Side-chain changes in a minibinder against diphthamide biosynthesis protein 4

The target was the DPH-type MB domain of diphthamide biosynthesis protein 4 from Yarrowia lipolytica.

Target sequence: VFDLTELEEREDADGMFSWYKPCRCGEAGGYVLTEEHLENNEKYYEGVDVQFHEIVVQCGTCSLWITVQYG

Starting binder sequence: QSADERFDLARRENIAFLRRALLEGMGASSALYRFLKLIRNASVSQLERVVRDLERIERSIDIPALKSPANRKAFNSILRMARARLERKRQ

The predicted pose of the binder on its target:
Amino acid sequence: VFDLTELEEREDADGMFSWYKPCRCGEAGGYVLTEEHLENNEKYYEGVDVQFHEIVVQCGTCSLWITVQYG
Amino acid sequence: QSADERFDLARRENIAFLRRALLEGMGASSALYRFLKLIRNASVSQLERVVRDLERIERSIDIPALKSPANRKAFNSILRMARARLERKRQ
């Protein structure tokens, strides 16, 4: 389980932020989280009072995945 | 209770939370999403207030000297995101 701040933050041309982590399969931008992913994930937490929210991210190239905490 | 008053309340609460987390050495990463949510639809004047508060924190807390790398990154990310959003809205 990784915290969002452990991922590499990047800003795109539209001013929106994304977070990246290399995958052990060798893919340098393997795990990608966007602001849209986080906003969509928040729908699962409507009315839920927990300290951390979690999102599962799958590598874009292989079947490996990680869990990212934020919140 | 205008929408701007609700924004200002949220801003003050999020700033207080961030400042406390940095000073007490607690994980400031939980503030990152709070600030993303705060600034997502904020107006130029609202963003200016957020950036101003963050710059006040930067002047009052020695961010580079924080012992937690995660907290240094979290603060820098929050400030960078707020400034970037403000710059984009001004265009």

All structures and binding outcomes described here were computed predictions, with no measurements behind them.

The first round applied Leu32Tyr/Met81Tyr to the starting design, and predicted binding probably suffered. Binder Leu32, in helix 2, had rested against target Leu4, and binder Met81, in helix 4, against target Phe17. The variant could not be placed reliably on the target. One or both rings may have been too bulky, and the starting design remained the incumbent.

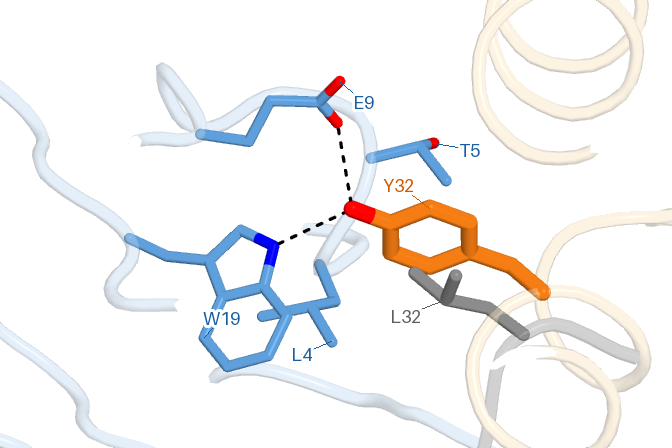
Leu32Tyr with target Leu4, Thr5, Glu9 and Trp19, showing the old side chain in gray, the new in orange and target residues in blue. These views use one predicted model apiece and draw its polar contacts as dashes; some don't hold up in repeat predictions, and the text doesn't count them.

The verdict on Ser29Tyr/Leu32Gln/Ala84Ser, in the second round, was greatly improved predicted binding. In helix 2, Tyr29 exchanged serine's hydrogen bond to target Asp3 for packing against target Asp3 and Phe52, while Gln32 still lay against target Leu4. In helix 4, Ser84 gave up alanine's contact with target Phe17 and hydrogen-bonded to target Glu11. Binder Tyr33 and Arg34 also gained main-chain hydrogen bonds with the backbone of target Gly71. The gain could not be assigned to any one change, and all three were carried forward.

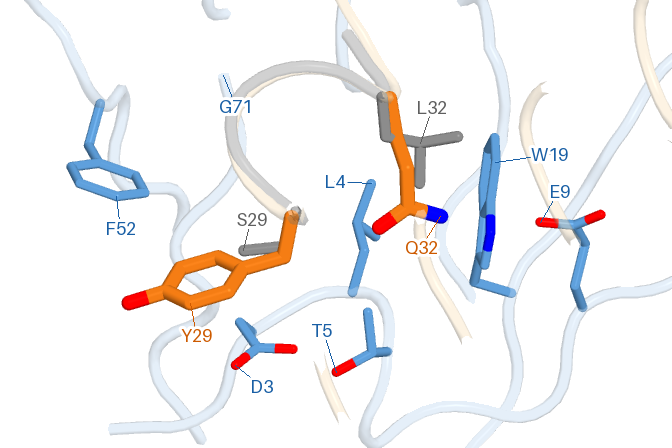
Ser29Tyr and Leu32Gln with target residues including Asp3, Leu4, Phe52 and Gly71.

Carrying Lys37Tyr in the third round, the binder formed a modelled interaction that roughly matched the incumbent's. Lys37, in helix 2, had made a salt bridge with target Glu42, whereas tyrosine found no lasting partner. New contacts from binder Tyr29 to target Gln69 and from binder Ala70 to target Thr5 may have offset the loss. Lysine was retained.

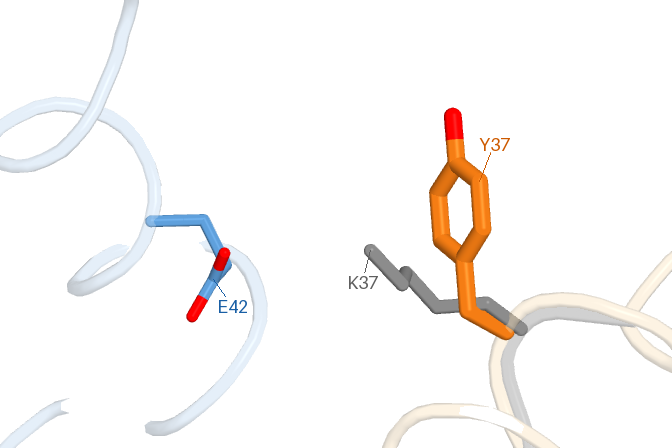
Lys37Tyr with target Glu42.

The fourth round concerned Asp8Glu/Tyr29Ser/Ala70Ser. Together these left predicted binding about the same. Binder position 8, in helix 1, engaged the target with neither side chain. Ser29 regained its hydrogen bond to target Asp3, but the ring's packing disappeared, as did the backbone bonds to target Gly71. In helix 4, Ser70 hydrogen-bonded to target Thr5, which alanine had only grazed. A gain and a loss may have cancelled, and the incumbent stood.

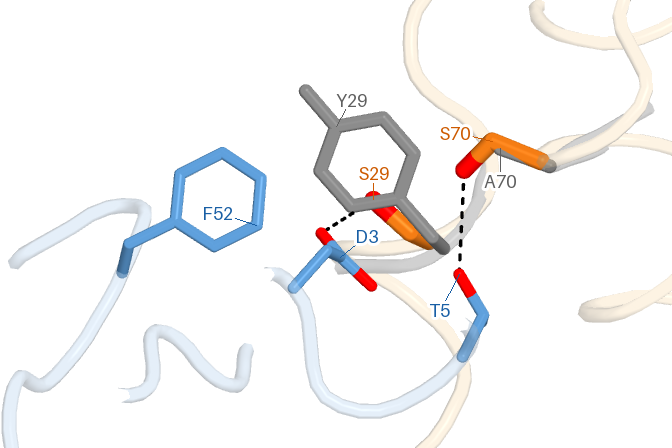
Tyr29Ser and Ala70Ser with target Asp3, Thr5 and Phe52.

Binding after Met26Arg/Gln32Leu, in the fifth round, was predicted to be worse than the incumbent's. Binder loop position 26 had no persistent target contact before or after. Gln32 had packed against target Leu4, but leucine only brushed target Leu4, Thr5 and Trp19. Binder Tyr33 and Arg34 lost their backbone bonds to target Gly71, which perhaps outweighed contacts gained elsewhere. Neither change was kept.

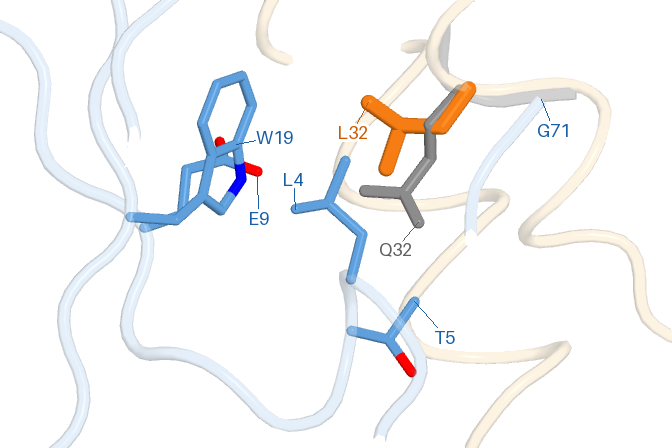
Gln32Leu with target Leu4, Thr5, Glu9, Trp19 and Gly71.

With Pro69Ala/Ala70Ser, in the sixth round, predicted binding improved. Both positions lay in binder helix 4. The Ser70 hydroxyl hydrogen-bonded to target Asp3 and Thr5, which alanine's methyl group could not do. Binder position 69 made no lasting contact either way, although removing proline may have let the helix settle differently. Binder Tyr29 also reached target Gln69, and binder Leu36 met target Phe17. The pair entered the incumbent.

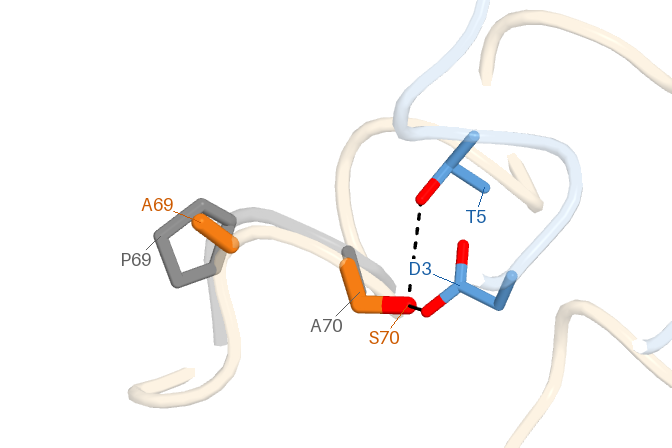
Pro69Ala and Ala70Ser with target Asp3 and Thr5.

The verdict on Tyr33Trp, in the seventh round, was slightly improved computed binding. At this helix 2 position, tryptophan preserved tyrosine's hydrogen bonds to target Glu42 and Gly71 and its packing against target Leu38, Tyr70 and Gly71. It ceased packing against target Glu42 but reached target Glu35 and Glu39, while binder Leu36 gained target Trp19. The broader indole plausibly covered the target helix more fully, and it was adopted.

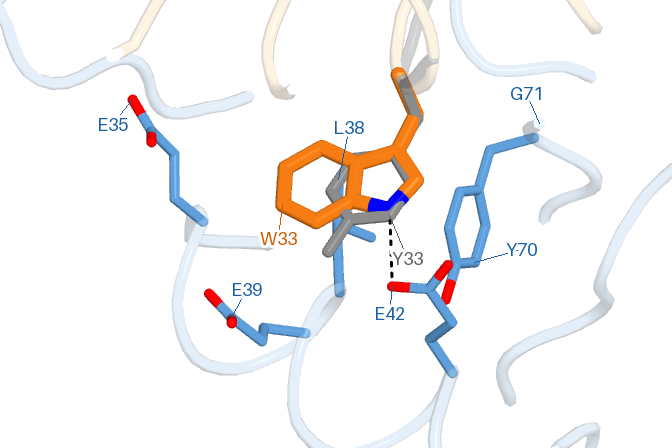
Tyr33Trp with target Glu35, Leu38, Glu39, Glu42, Tyr70 and Gly71.

Carrying Gln32Leu alone in the eighth round, the binder formed a weaker predicted interaction than the incumbent. Glutamine had packed against target Leu4 and shared a backbone hydrogen bond with target Gly71. Leucine made only glancing contacts, and binder Trp33 lost its hydrogen bonds to target Glu42 and Gly71. The unbranched, polar glutamine thus seemed to seat helix 2 better than a branched hydrophobic residue, and it stayed.

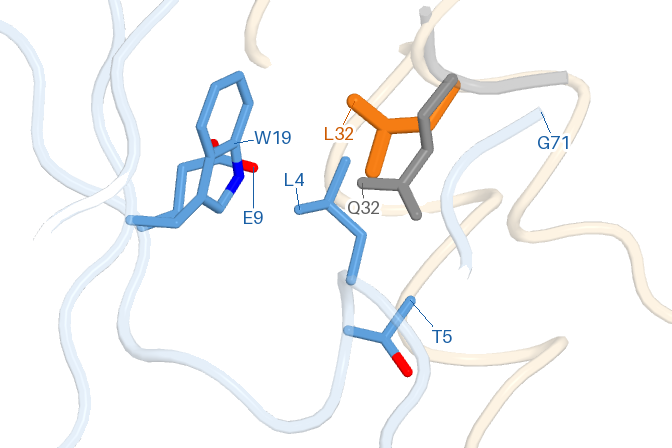
Gln32Leu with target Leu4, Thr5, Glu9, Trp19 and Gly71.

The ninth round concerned Ala31Ser. This change probably hurt predicted binding. Ala31, in helix 2, had scarcely reached target Gly71, whereas serine formed a backbone hydrogen bond with it. Binder Tyr29 added packing against target Phe52, and binder Arg34 bonded to the backbone of target Val50. These gains did not explain the outcome, and alanine was kept.

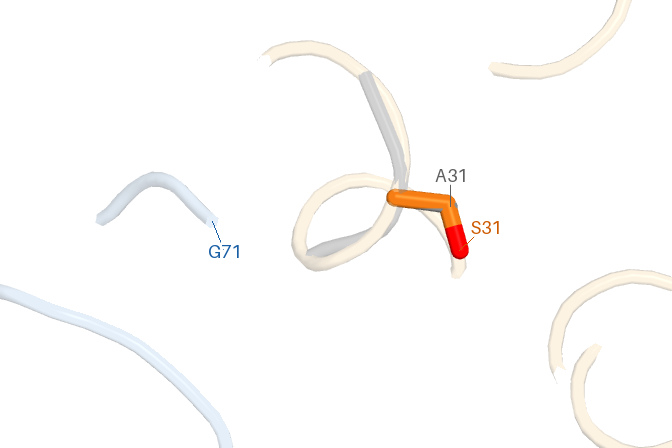
Ala31Ser with target Gly71.

Binding after Trp33Tyr/Glu58Arg, in the tenth round, was computed to be worse than the incumbent's. Binder position 58, in helix 3, had no stable target contact with either charge. Tyr33 kept the hydrogen bonds but lacked tryptophan's packing against target Glu35 and Glu39, and the binder also lost contacts with target Gln51 and Trp19. This agreed with the seventh round, although the charge reversal may have contributed. Both changes were discarded.

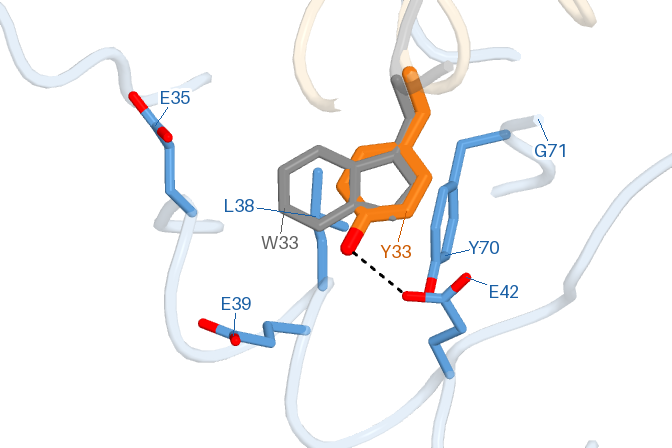
Trp33Tyr with target Glu35, Leu38, Glu39, Glu42, Tyr70 and Gly71.

With Ala31Gln, in the eleventh round, predicted binding was essentially unaffected. Like serine, glutamine turned a marginal contact with target Gly71 into a backbone hydrogen bond, and contacts with target Phe52 and Val50 again appeared. Binder Leu36, however, lost target Trp19. Since neither replacement helped, the added bond seemed to offer little net benefit, and Ala31 remained.

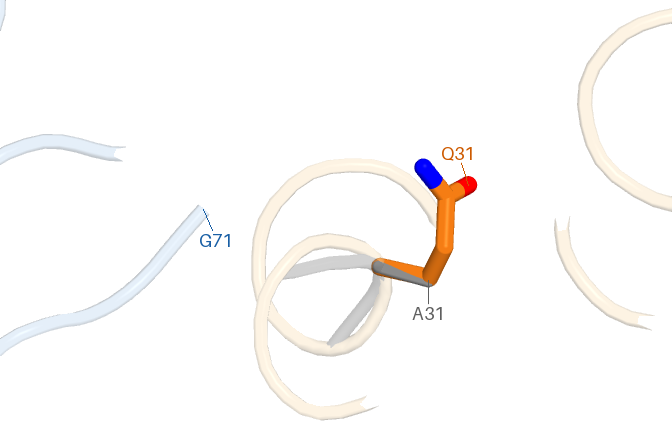
Ala31Gln with target Gly71.

The verdict on Gln1Met/Tyr29Ser, in the twelfth round, was greatly reduced predicted binding. The binder's first residue held no lasting contact in either form. Ser29 hydrogen-bonded to target Asp3 but lacked tyrosine's packing against target Asp3 and Gln69 and its hydrogen bond to the latter. Binder Gln32 also lost target Leu4 and Gly71. Removal of the ring was the likelier cause. In the fourth round, the simultaneous arrival of binder Ser70 may have masked that cost. The incumbent was unchanged.

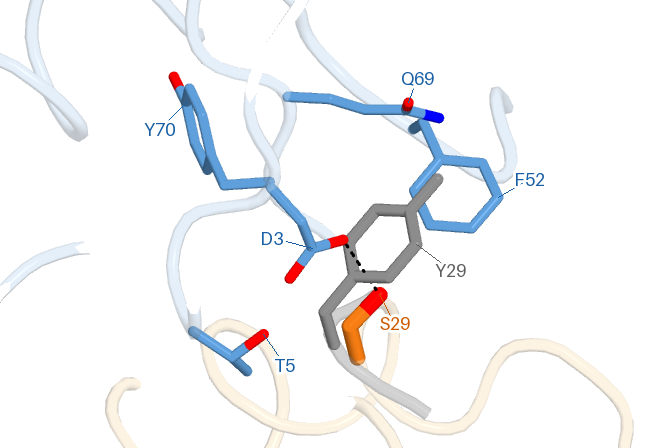
Tyr29Ser with target Asp3, Thr5, Phe52, Gln69 and Tyr70.

Carrying Gln32Trp/Arg80Val/Met81Tyr in the thirteenth round, the binder formed a far weaker modelled interaction than the incumbent. Binder Gln32 had contacted target Leu4 and Gly71. In helix 4, Arg80 had formed salt bridges with target Glu9 and Glu11, and Met81 had rested on target Phe17. No dependable bound arrangement emerged, as in the first round, which also put aromatic rings at binder positions 32 and 81. Crowding, loss of the positive charge or both could have been responsible, and the changes were dropped.

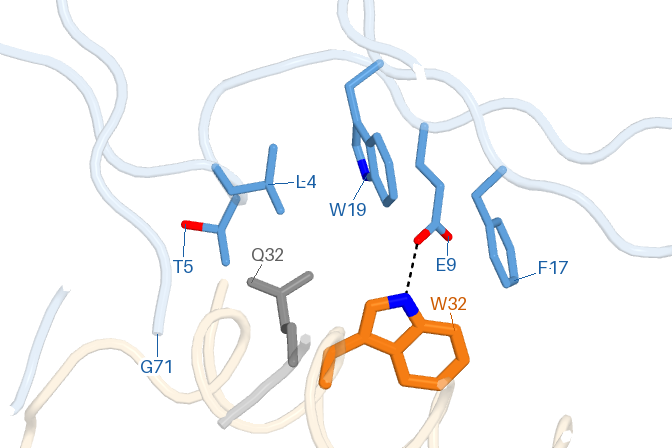
Gln32Trp with target Leu4, Thr5, Glu9, Phe17, Trp19 and Gly71.

The fourteenth round concerned Trp33Leu. It severely hurt predicted binding. Tryptophan had spanned the target's helical residues Glu35, Leu38, Glu39 and Glu42 and its terminal Tyr70 and Gly71. With leucine, the binder's position on the target became uncertain. Leucine is smaller than tryptophan or tyrosine and has no side-chain hydrogen-bond donor, which suggested that hydrophobicity alone was insufficient here. Trp33 was retained.

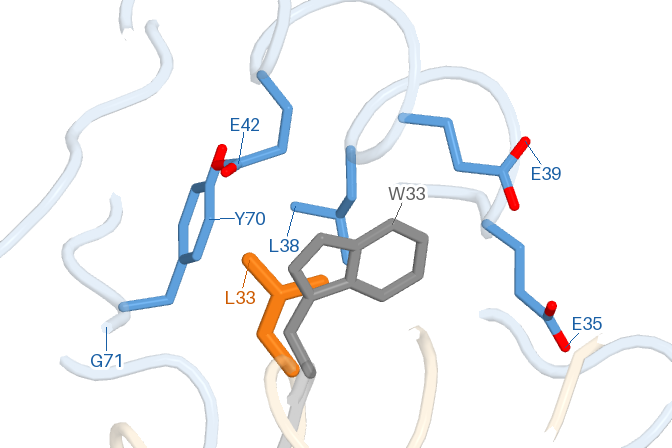
Trp33Leu with target Glu35, Leu38, Glu39, Glu42, Tyr70 and Gly71.

The best design overall came from the seventh round. It carried Ser29Tyr/Leu32Gln/Tyr33Trp/Pro69Ala/Ala70Ser/Ala84Ser and was predicted to bind far better than the starting design, through a confidently modelled interface.

Final binder sequence: QSADERFDLARRENIAFLRRALLEGMGAYSAQWRFLKLIRNASVSQLERVVRDLERIERSIDIPALKSASNRKAFNSILRMARSRLERKRQ

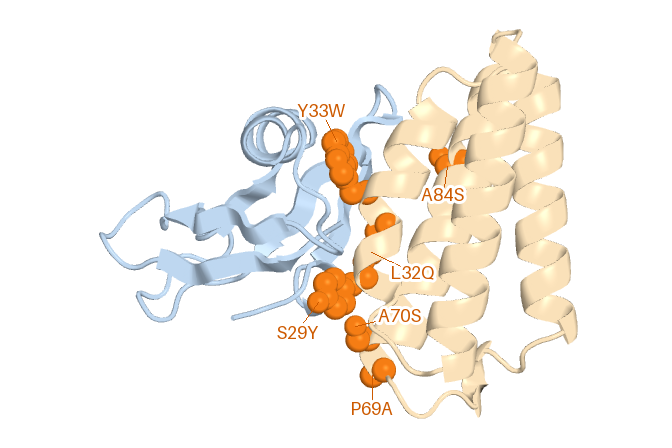
The final complex, with the target in pale blue, the binder in pale orange and side chains that differ from the start as orange spheres.

The predictions favored a binder whose helix 2 hydrogen-bonded through its backbone to target Gly71. Binder position 33 called for a large aromatic able to bond to target Glu42, with tryptophan slightly ahead of tyrosine, and position 32 for glutamine against target Leu4. Both preferences rested on isolated changes. Combined changes also supported tyrosine at binder position 29, against target Asp3 and Gln69, and small hydroxyl side chains at binder positions 70 and 84, the former facing target Asp3 and Thr5 and the latter target Glu11.

Around these, the favored design placed hydrophobic binder Leu36 and Met81 against the patch formed by target Phe17 and Trp19. Binder Lys37, Arg40, Arg80 and Arg88 paired with target glutamates, although the Lys37 bridge appeared dispensable. The predictions argued against leucine at binder position 32 or 33 and, less directly, against losing the ring at 29, serine at 31, or aromatic rings at 32 and 81 together.